Mutations in a nanobody against an IclR-ED domain-containing protein

The target is an IclR-ED domain-containing protein from a Deltaproteobacteria bacterium. Its binding site combines strands and their adjoining loops with one face of a helix, and is largely hydrophobic with charged residues around it.

Target sequence: MALIDDPTVVASLLTQMEAQLPISAQVTPEVRHMLRARKVLIPAHRRVQIEHVMYAGDEGGIVCGLAFPGSSREAVVISLTHLRIAAAHPLANAIREYQRTRVHKLSQSR

Starting nanobody: QVQLVETGGGSVQAGDSLTLSCAASERISGTYLLGWYRQVPGKEREPVAALITIFGKTNYADSVEGRFTISRDNAKNTMYLRMSSLKPEDTAVYYCAAGKFDHYVSLYDYWGQGTQVTVSS

All structures and outcomes here are computed, so every effect on binding is a prediction and none is a measurement. Residues are numbered sequentially along each chain, without an antibody numbering scheme. Each mutation is made in the running best, initially the starting nanobody, and compared with it.

Round 1 tests F55V in CDR2, and predicted affinity decreases sharply. The binder's Phe55 lies across target strand residues His52, Val53, Met54, Val63, Cys64 and Gly65. With valine, the nanobody cannot be placed reliably, probably because the short side chain leaves most of this broad patch uncovered.

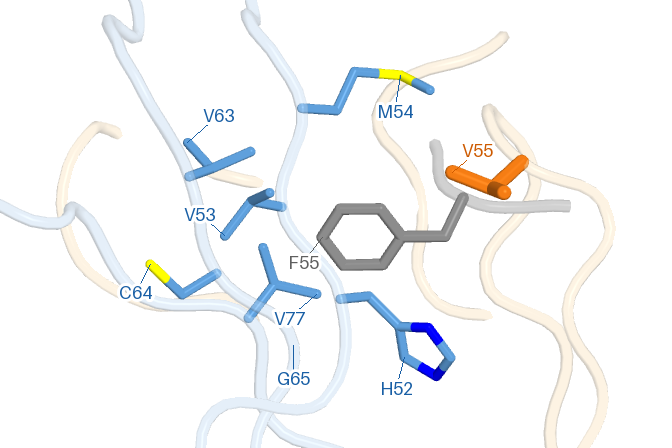
F55V, overlaid on the earlier pose near target His52 to Met54 and Val63 to Gly65, with the old side chain gray, the new one orange and target residues blue. Only one of the repeated predictions is pictured each time, with dashes for its possible hydrogen bonds; the text counts only contacts that most of the models share.

In round 2, I54F in CDR2 gives a poorer predicted binder. The binder's Ile54 rests against target Met54, whereas the variant has no dependable binding geometry. Both side chains are hydrophobic, so the ring's bulk or shape is the likely problem.

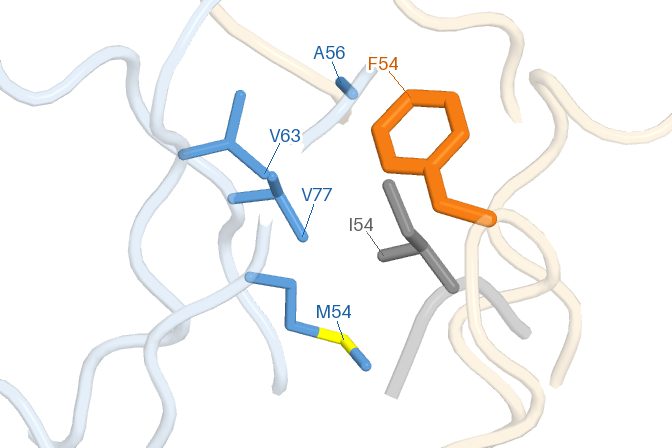
I54F with target Met54, Ala56, Val63 and Val77.

D109S, in CDR3, leaves predicted affinity essentially unchanged in round 3. The binder's Asp109 forms a salt bridge with Arg38 on the target helix. Serine substitutes a hydrogen bond, while the binder's Phe55 gains contact with target Val77. A neutral polar partner seems sufficient for the arginine, but the mutation is not retained.

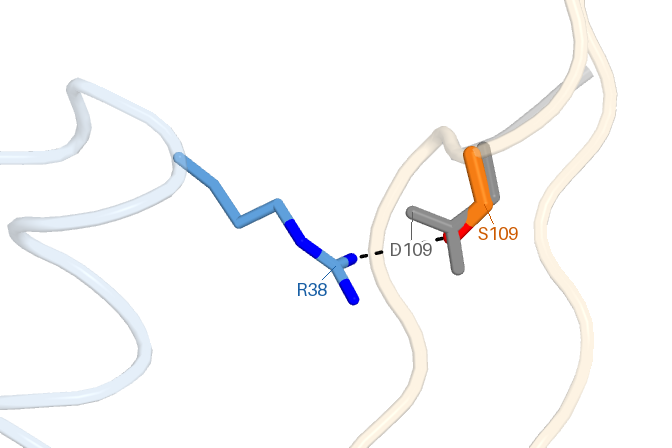
D109S beside target Arg38.

Round 4 introduces K57L in CDR2, with no appreciable effect on predicted affinity. Leucine touches target His52 as lysine does, and the binder's Phe55 again reaches target Val77. The lysine's charge therefore appears dispensable. The starting design remains the running best.

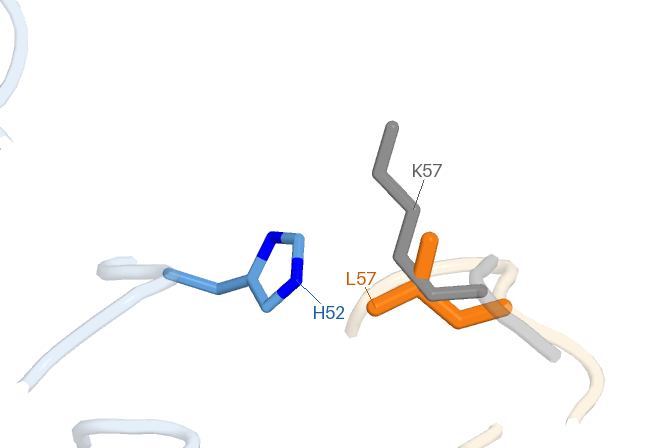
K57L beside target His52.

With F55Y in round 5, predicted affinity decreases. Tyrosine preserves the CDR2 ring that covers the target strands, yet the modeled placement becomes uncertain. The added hydroxyl may lack room or a hydrogen-bonding partner there.

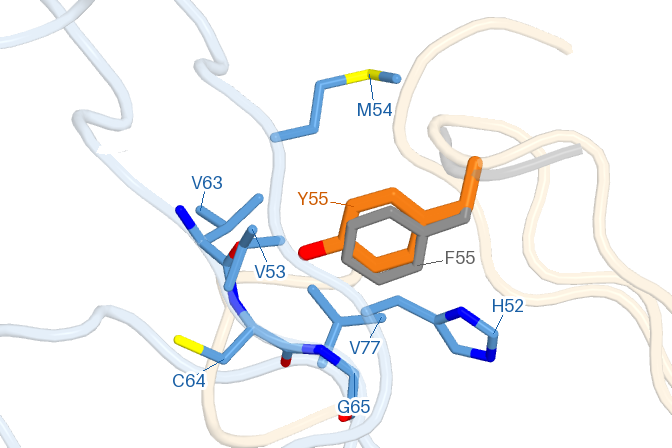
F55Y, overlaid on the earlier pose, with target His52 to Met54 and Val63 to Gly65.

Round 6 makes Y104W in CDR3, and the variant is a better predicted binder. Like tyrosine, tryptophan forms a backbone hydrogen bond with target Ser79 and lies against His82. Elsewhere, the binder's Tyr32 gains contact with target Ala56, and its Phe55 with Val77. The larger ring may seat the nanobody more closely, although its own unchanged partners do not explain the gain. This variant becomes the running best.

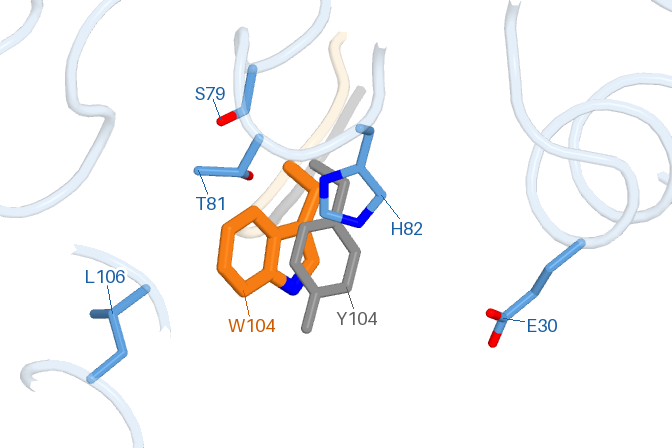
Y104W with target Glu30, Ser79, Thr81, His82 and Leu106.

In round 7, D109L lowers predicted affinity substantially. The CDR3 aspartate's salt bridge to target Arg38 is removed, and no reliable complex emerges. Since serine is tolerated, the likely fault is a bulky nonpolar group that cannot hydrogen-bond to the arginine, more than the loss of charge itself.

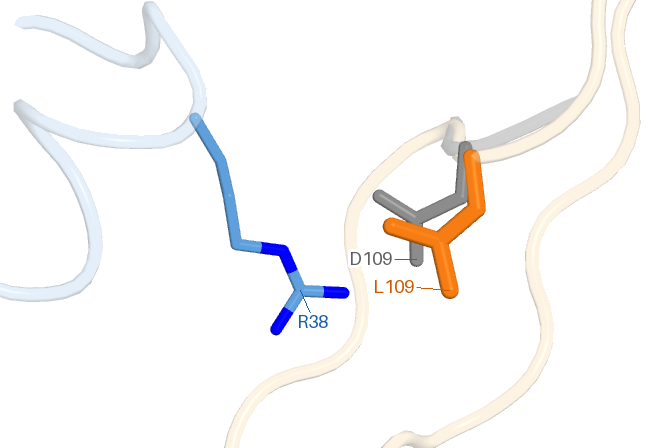
D109L, overlaid on the earlier pose, beside target Arg38.

Y32K, the CDR1 mutation of round 8, yields a much poorer predicted binder. The binder's Tyr32 covers target Ala56 and Val77, while the lysine variant has no well-defined position on the target. A flexible, charged side chain is probably a poor match for these nonpolar residues.

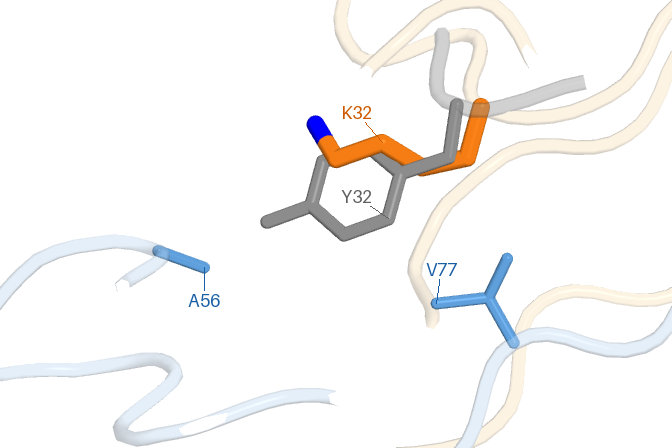
Y32K with target Ala56 and Val77.

Round 9 brings V105I to CDR3, and predicted affinity increases. In the running best, the binder's Val105 touches only target Ile78. Isoleucine keeps that contact and reaches Met34 and Val76, suggesting that its extra carbon fills hydrophobic space between helix and strand. The binder's Tyr32 loses contact with target Ala56. V105I joins Y104W in the running best.

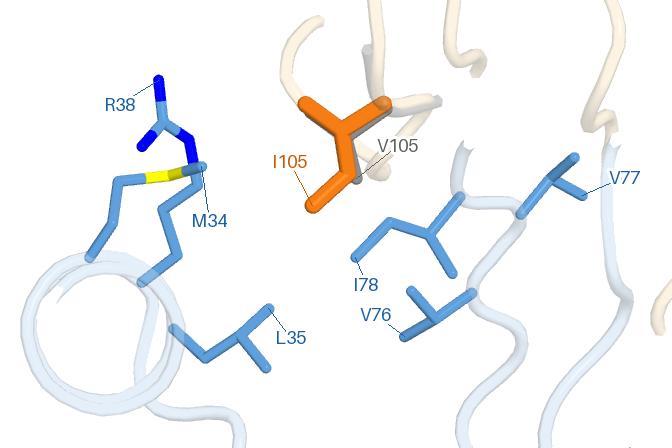
V105I among target Met34, Leu35, Arg38, Val76, Val77 and Ile78.

In round 10, Y32F leaves predicted affinity about the same. Phenylalanine retains this CDR1 position's contact with target Val77 and recovers the one with Ala56. Taken with the lysine result, this suggests that the ring matters and the hydroxyl does not. Tyrosine stays in the running best.

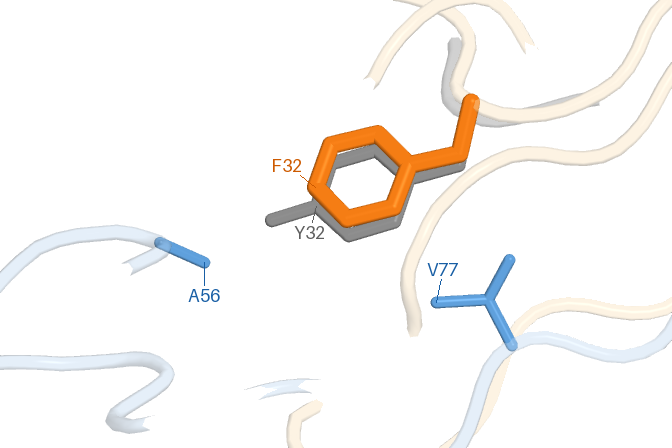
Y32F with target Ala56 and Val77.

Round 11 tests I52L in CDR2, which produces a better predicted binder. Both isomers touch Ala75 in a target loop, so the contacts offer no explanation. Leucine branches farther from the backbone and may simply fit the space better. It is carried forward in the running best.

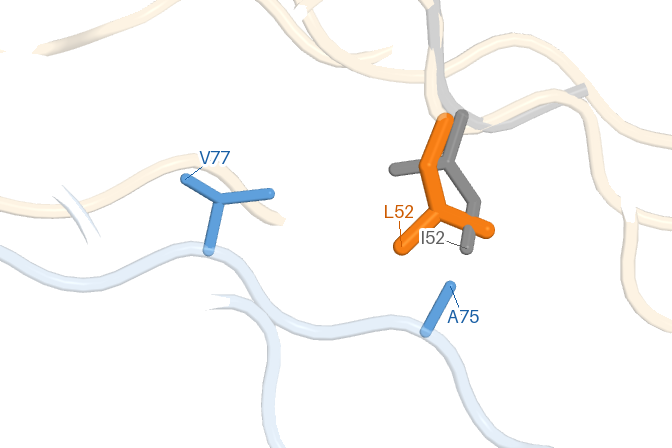
I52L with target Ala75 and Val77.

Predicted affinity decreases markedly with F101I in round 12. In CDR3, the binder's Phe101 lies against target Gly60 and Val63, but the isoleucine variant cannot be positioned with certainty. Glycine has no side chain and exposes its backbone, a surface that probably suits a flat ring better than a branched chain.

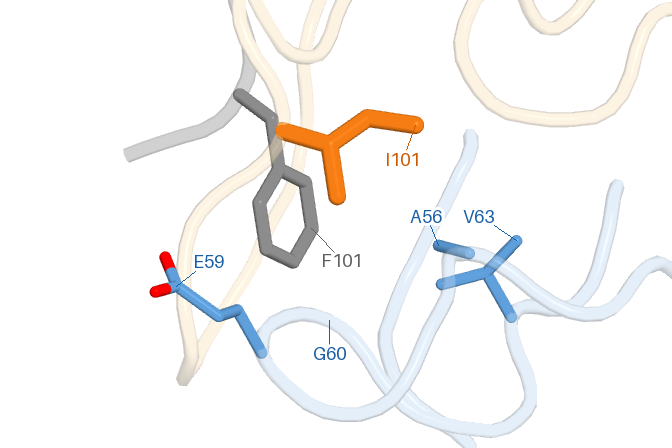
F101I with target Ala56, Glu59, Gly60 and Val63.

L52A in round 13 gives a far poorer predicted binder. The CDR2 leucine touches target Ala75, whereas alanine makes no consistent target contact, and the binder's framework Tyr37 loses its packing against target Glu74. New contacts from the binder's Ile105 to target Leu35, and from its Leu107 to Val40, do not compensate. Alanine likely leaves a gap that leucine fills.

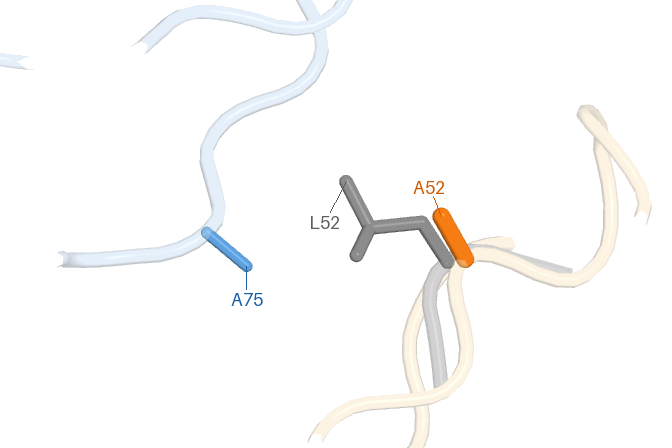
L52A beside target Ala75.

Round 14 places L107R in CDR3, and predicted affinity decreases steeply. The binder's Leu107 nestles among target Leu35, Arg38 and Val76, where helix meets strand. The variant has no trustworthy pose, plausibly because it puts a positive charge against hydrophobic residues and next to another arginine.

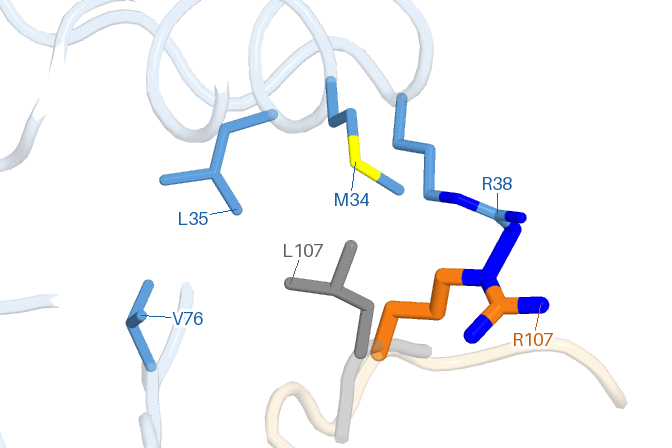
L107R among target Met34, Leu35, Arg38 and Val76.

In round 15, F101W increases predicted affinity. Tryptophan keeps the CDR3 phenylalanine's contacts with target Gly60 and Val63 and extends to Glu59, Val77, Ile78 and Ser79. Its wider ring appears to bridge the loop and the neighboring strand, consistent with the preference for a flat surface suggested by isoleucine. The running best now includes Trp101.

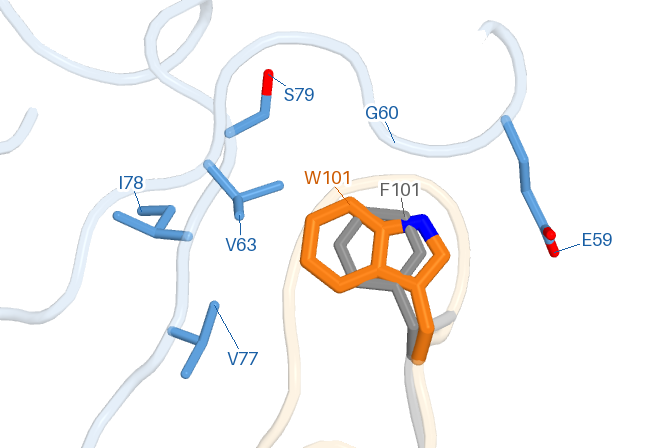
F101W with target Glu59, Gly60, Val63, Val77, Ile78 and Ser79.

Round 16 returns to F55Y in the current running best, and the result is a much poorer predicted binder. The CDR2 phenylalanine now touches target Val77 as well as its original strand patch, and tyrosine again leaves the placement unresolved. The hydroxyl thus seems unwelcome in both backgrounds.

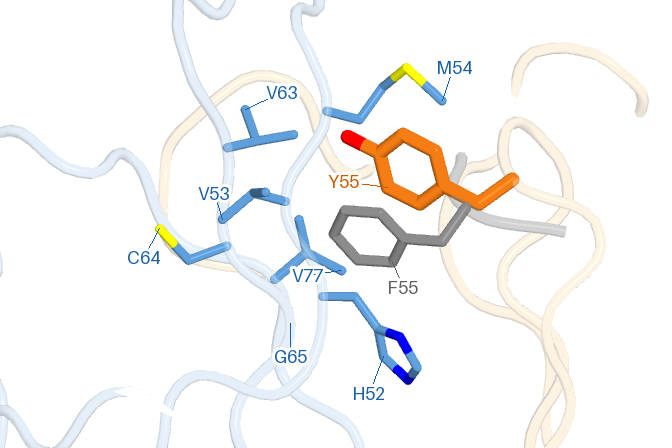
F55Y, overlaid on the preceding pose, with target His52 to Met54, Val63 to Gly65 and Val77.

With W104T in round 17, predicted affinity decreases. By this stage the CDR3 tryptophan touches target Val31, Met34 and Ile78 in addition to His82. Threonine preserves only the His82 contact and the backbone hydrogen bond to Ser79, and the binder's framework Pro47 parts from target Ser72. The large ring probably contributes by reaching the hydrophobic helix face.

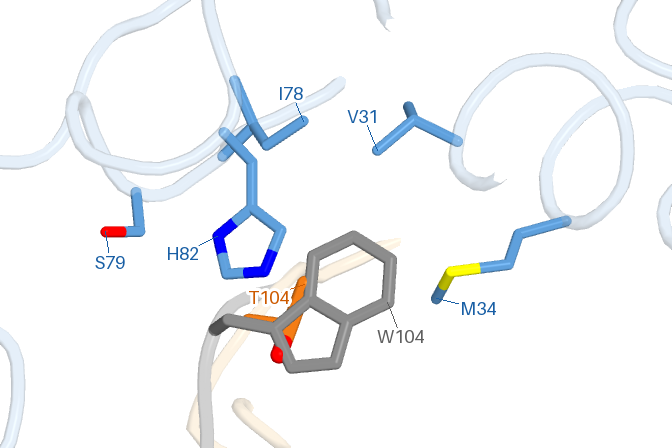
W104T with target Val31, Met34, Ile78, Ser79 and His82.

Round 18 tests S106L in CDR3, and predicted affinity decreases greatly. The binder's Ser106 pairs with target Val77 through a backbone hydrogen bond. Leucine keeps the bond and adds side-chain contact, but the binder's Tyr32, Leu33 and Ile54 all lose touch with Val77. The larger side chain appears to crowd out its neighbors, so a local gain in contact can cost more elsewhere.

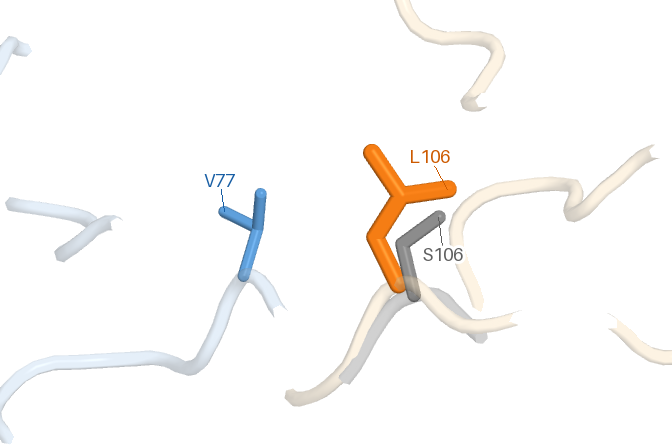
S106L beside target Val77.

F55D in round 19 makes a far poorer predicted binder. In place of the CDR2 phenylalanine's broad coverage of the strands, aspartate has no persistent target contact, and the nanobody shifts. The binder's Tyr32 leaves target Val77, its Tyr37 loses the hydrogen bond to Glu74, and its Pro47 leaves Ser72. Together with valine and tyrosine, this suggests that a nonpolar ring here anchors the whole pose.

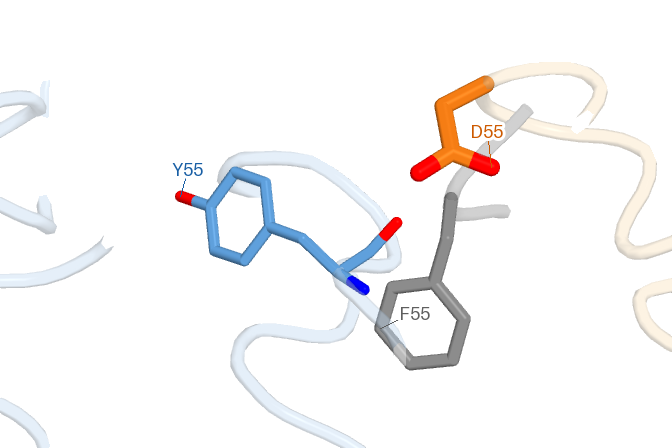
F55D, with the old binder overlaid on the new pose, near target Tyr55.

The best design overall is that of round 15, which carries I52L, F101W, Y104W and V105I. It is a much better predicted binder than the starting nanobody, and its interface is modeled with confidence.

Final nanobody: QVQLVETGGGSVQAGDSLTLSCAASERISGTYLLGWYRQVPGKEREPVAALLTIFGKTNYADSVEGRFTISRDNAKNTMYLRMSSLKPEDTAVYYCAAGKWDHWISLYDYWGQGTQVTVSS

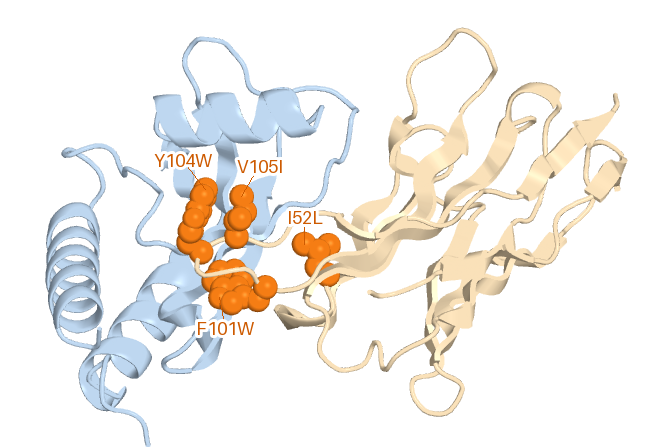
The final complex, with the target pale blue, the binder pale orange and side chains that differ from the start as orange spheres.

The predictions favor closely fitted hydrophobic side chains around a CDR3 that hydrogen-bonds, backbone to backbone, with target Val77 and Ser79. In that loop they favor tryptophan at 101 over the target's Gly60 and Val63, and tryptophan at 104 between its His82 and the helix. Isoleucine at 105 and leucine at 107 suit the junction of helix and strand. Position 106 does better with a small serine that leaves target Val77 accessible, and 109 with a polar partner for target Arg38, either aspartate or serine.

Outside CDR3, the predictions favor phenylalanine at binder position 55 over the target strands, leucine at 52, isoleucine at 54 and tyrosine or phenylalanine at 32, while 57 accepts lysine or leucine. They disfavor charge at 32, 55 and 107, smaller side chains at 52, 55, 101 and 104, extra bulk at 54 and 106, a ring hydroxyl at 55 and a nonpolar leucine at 109.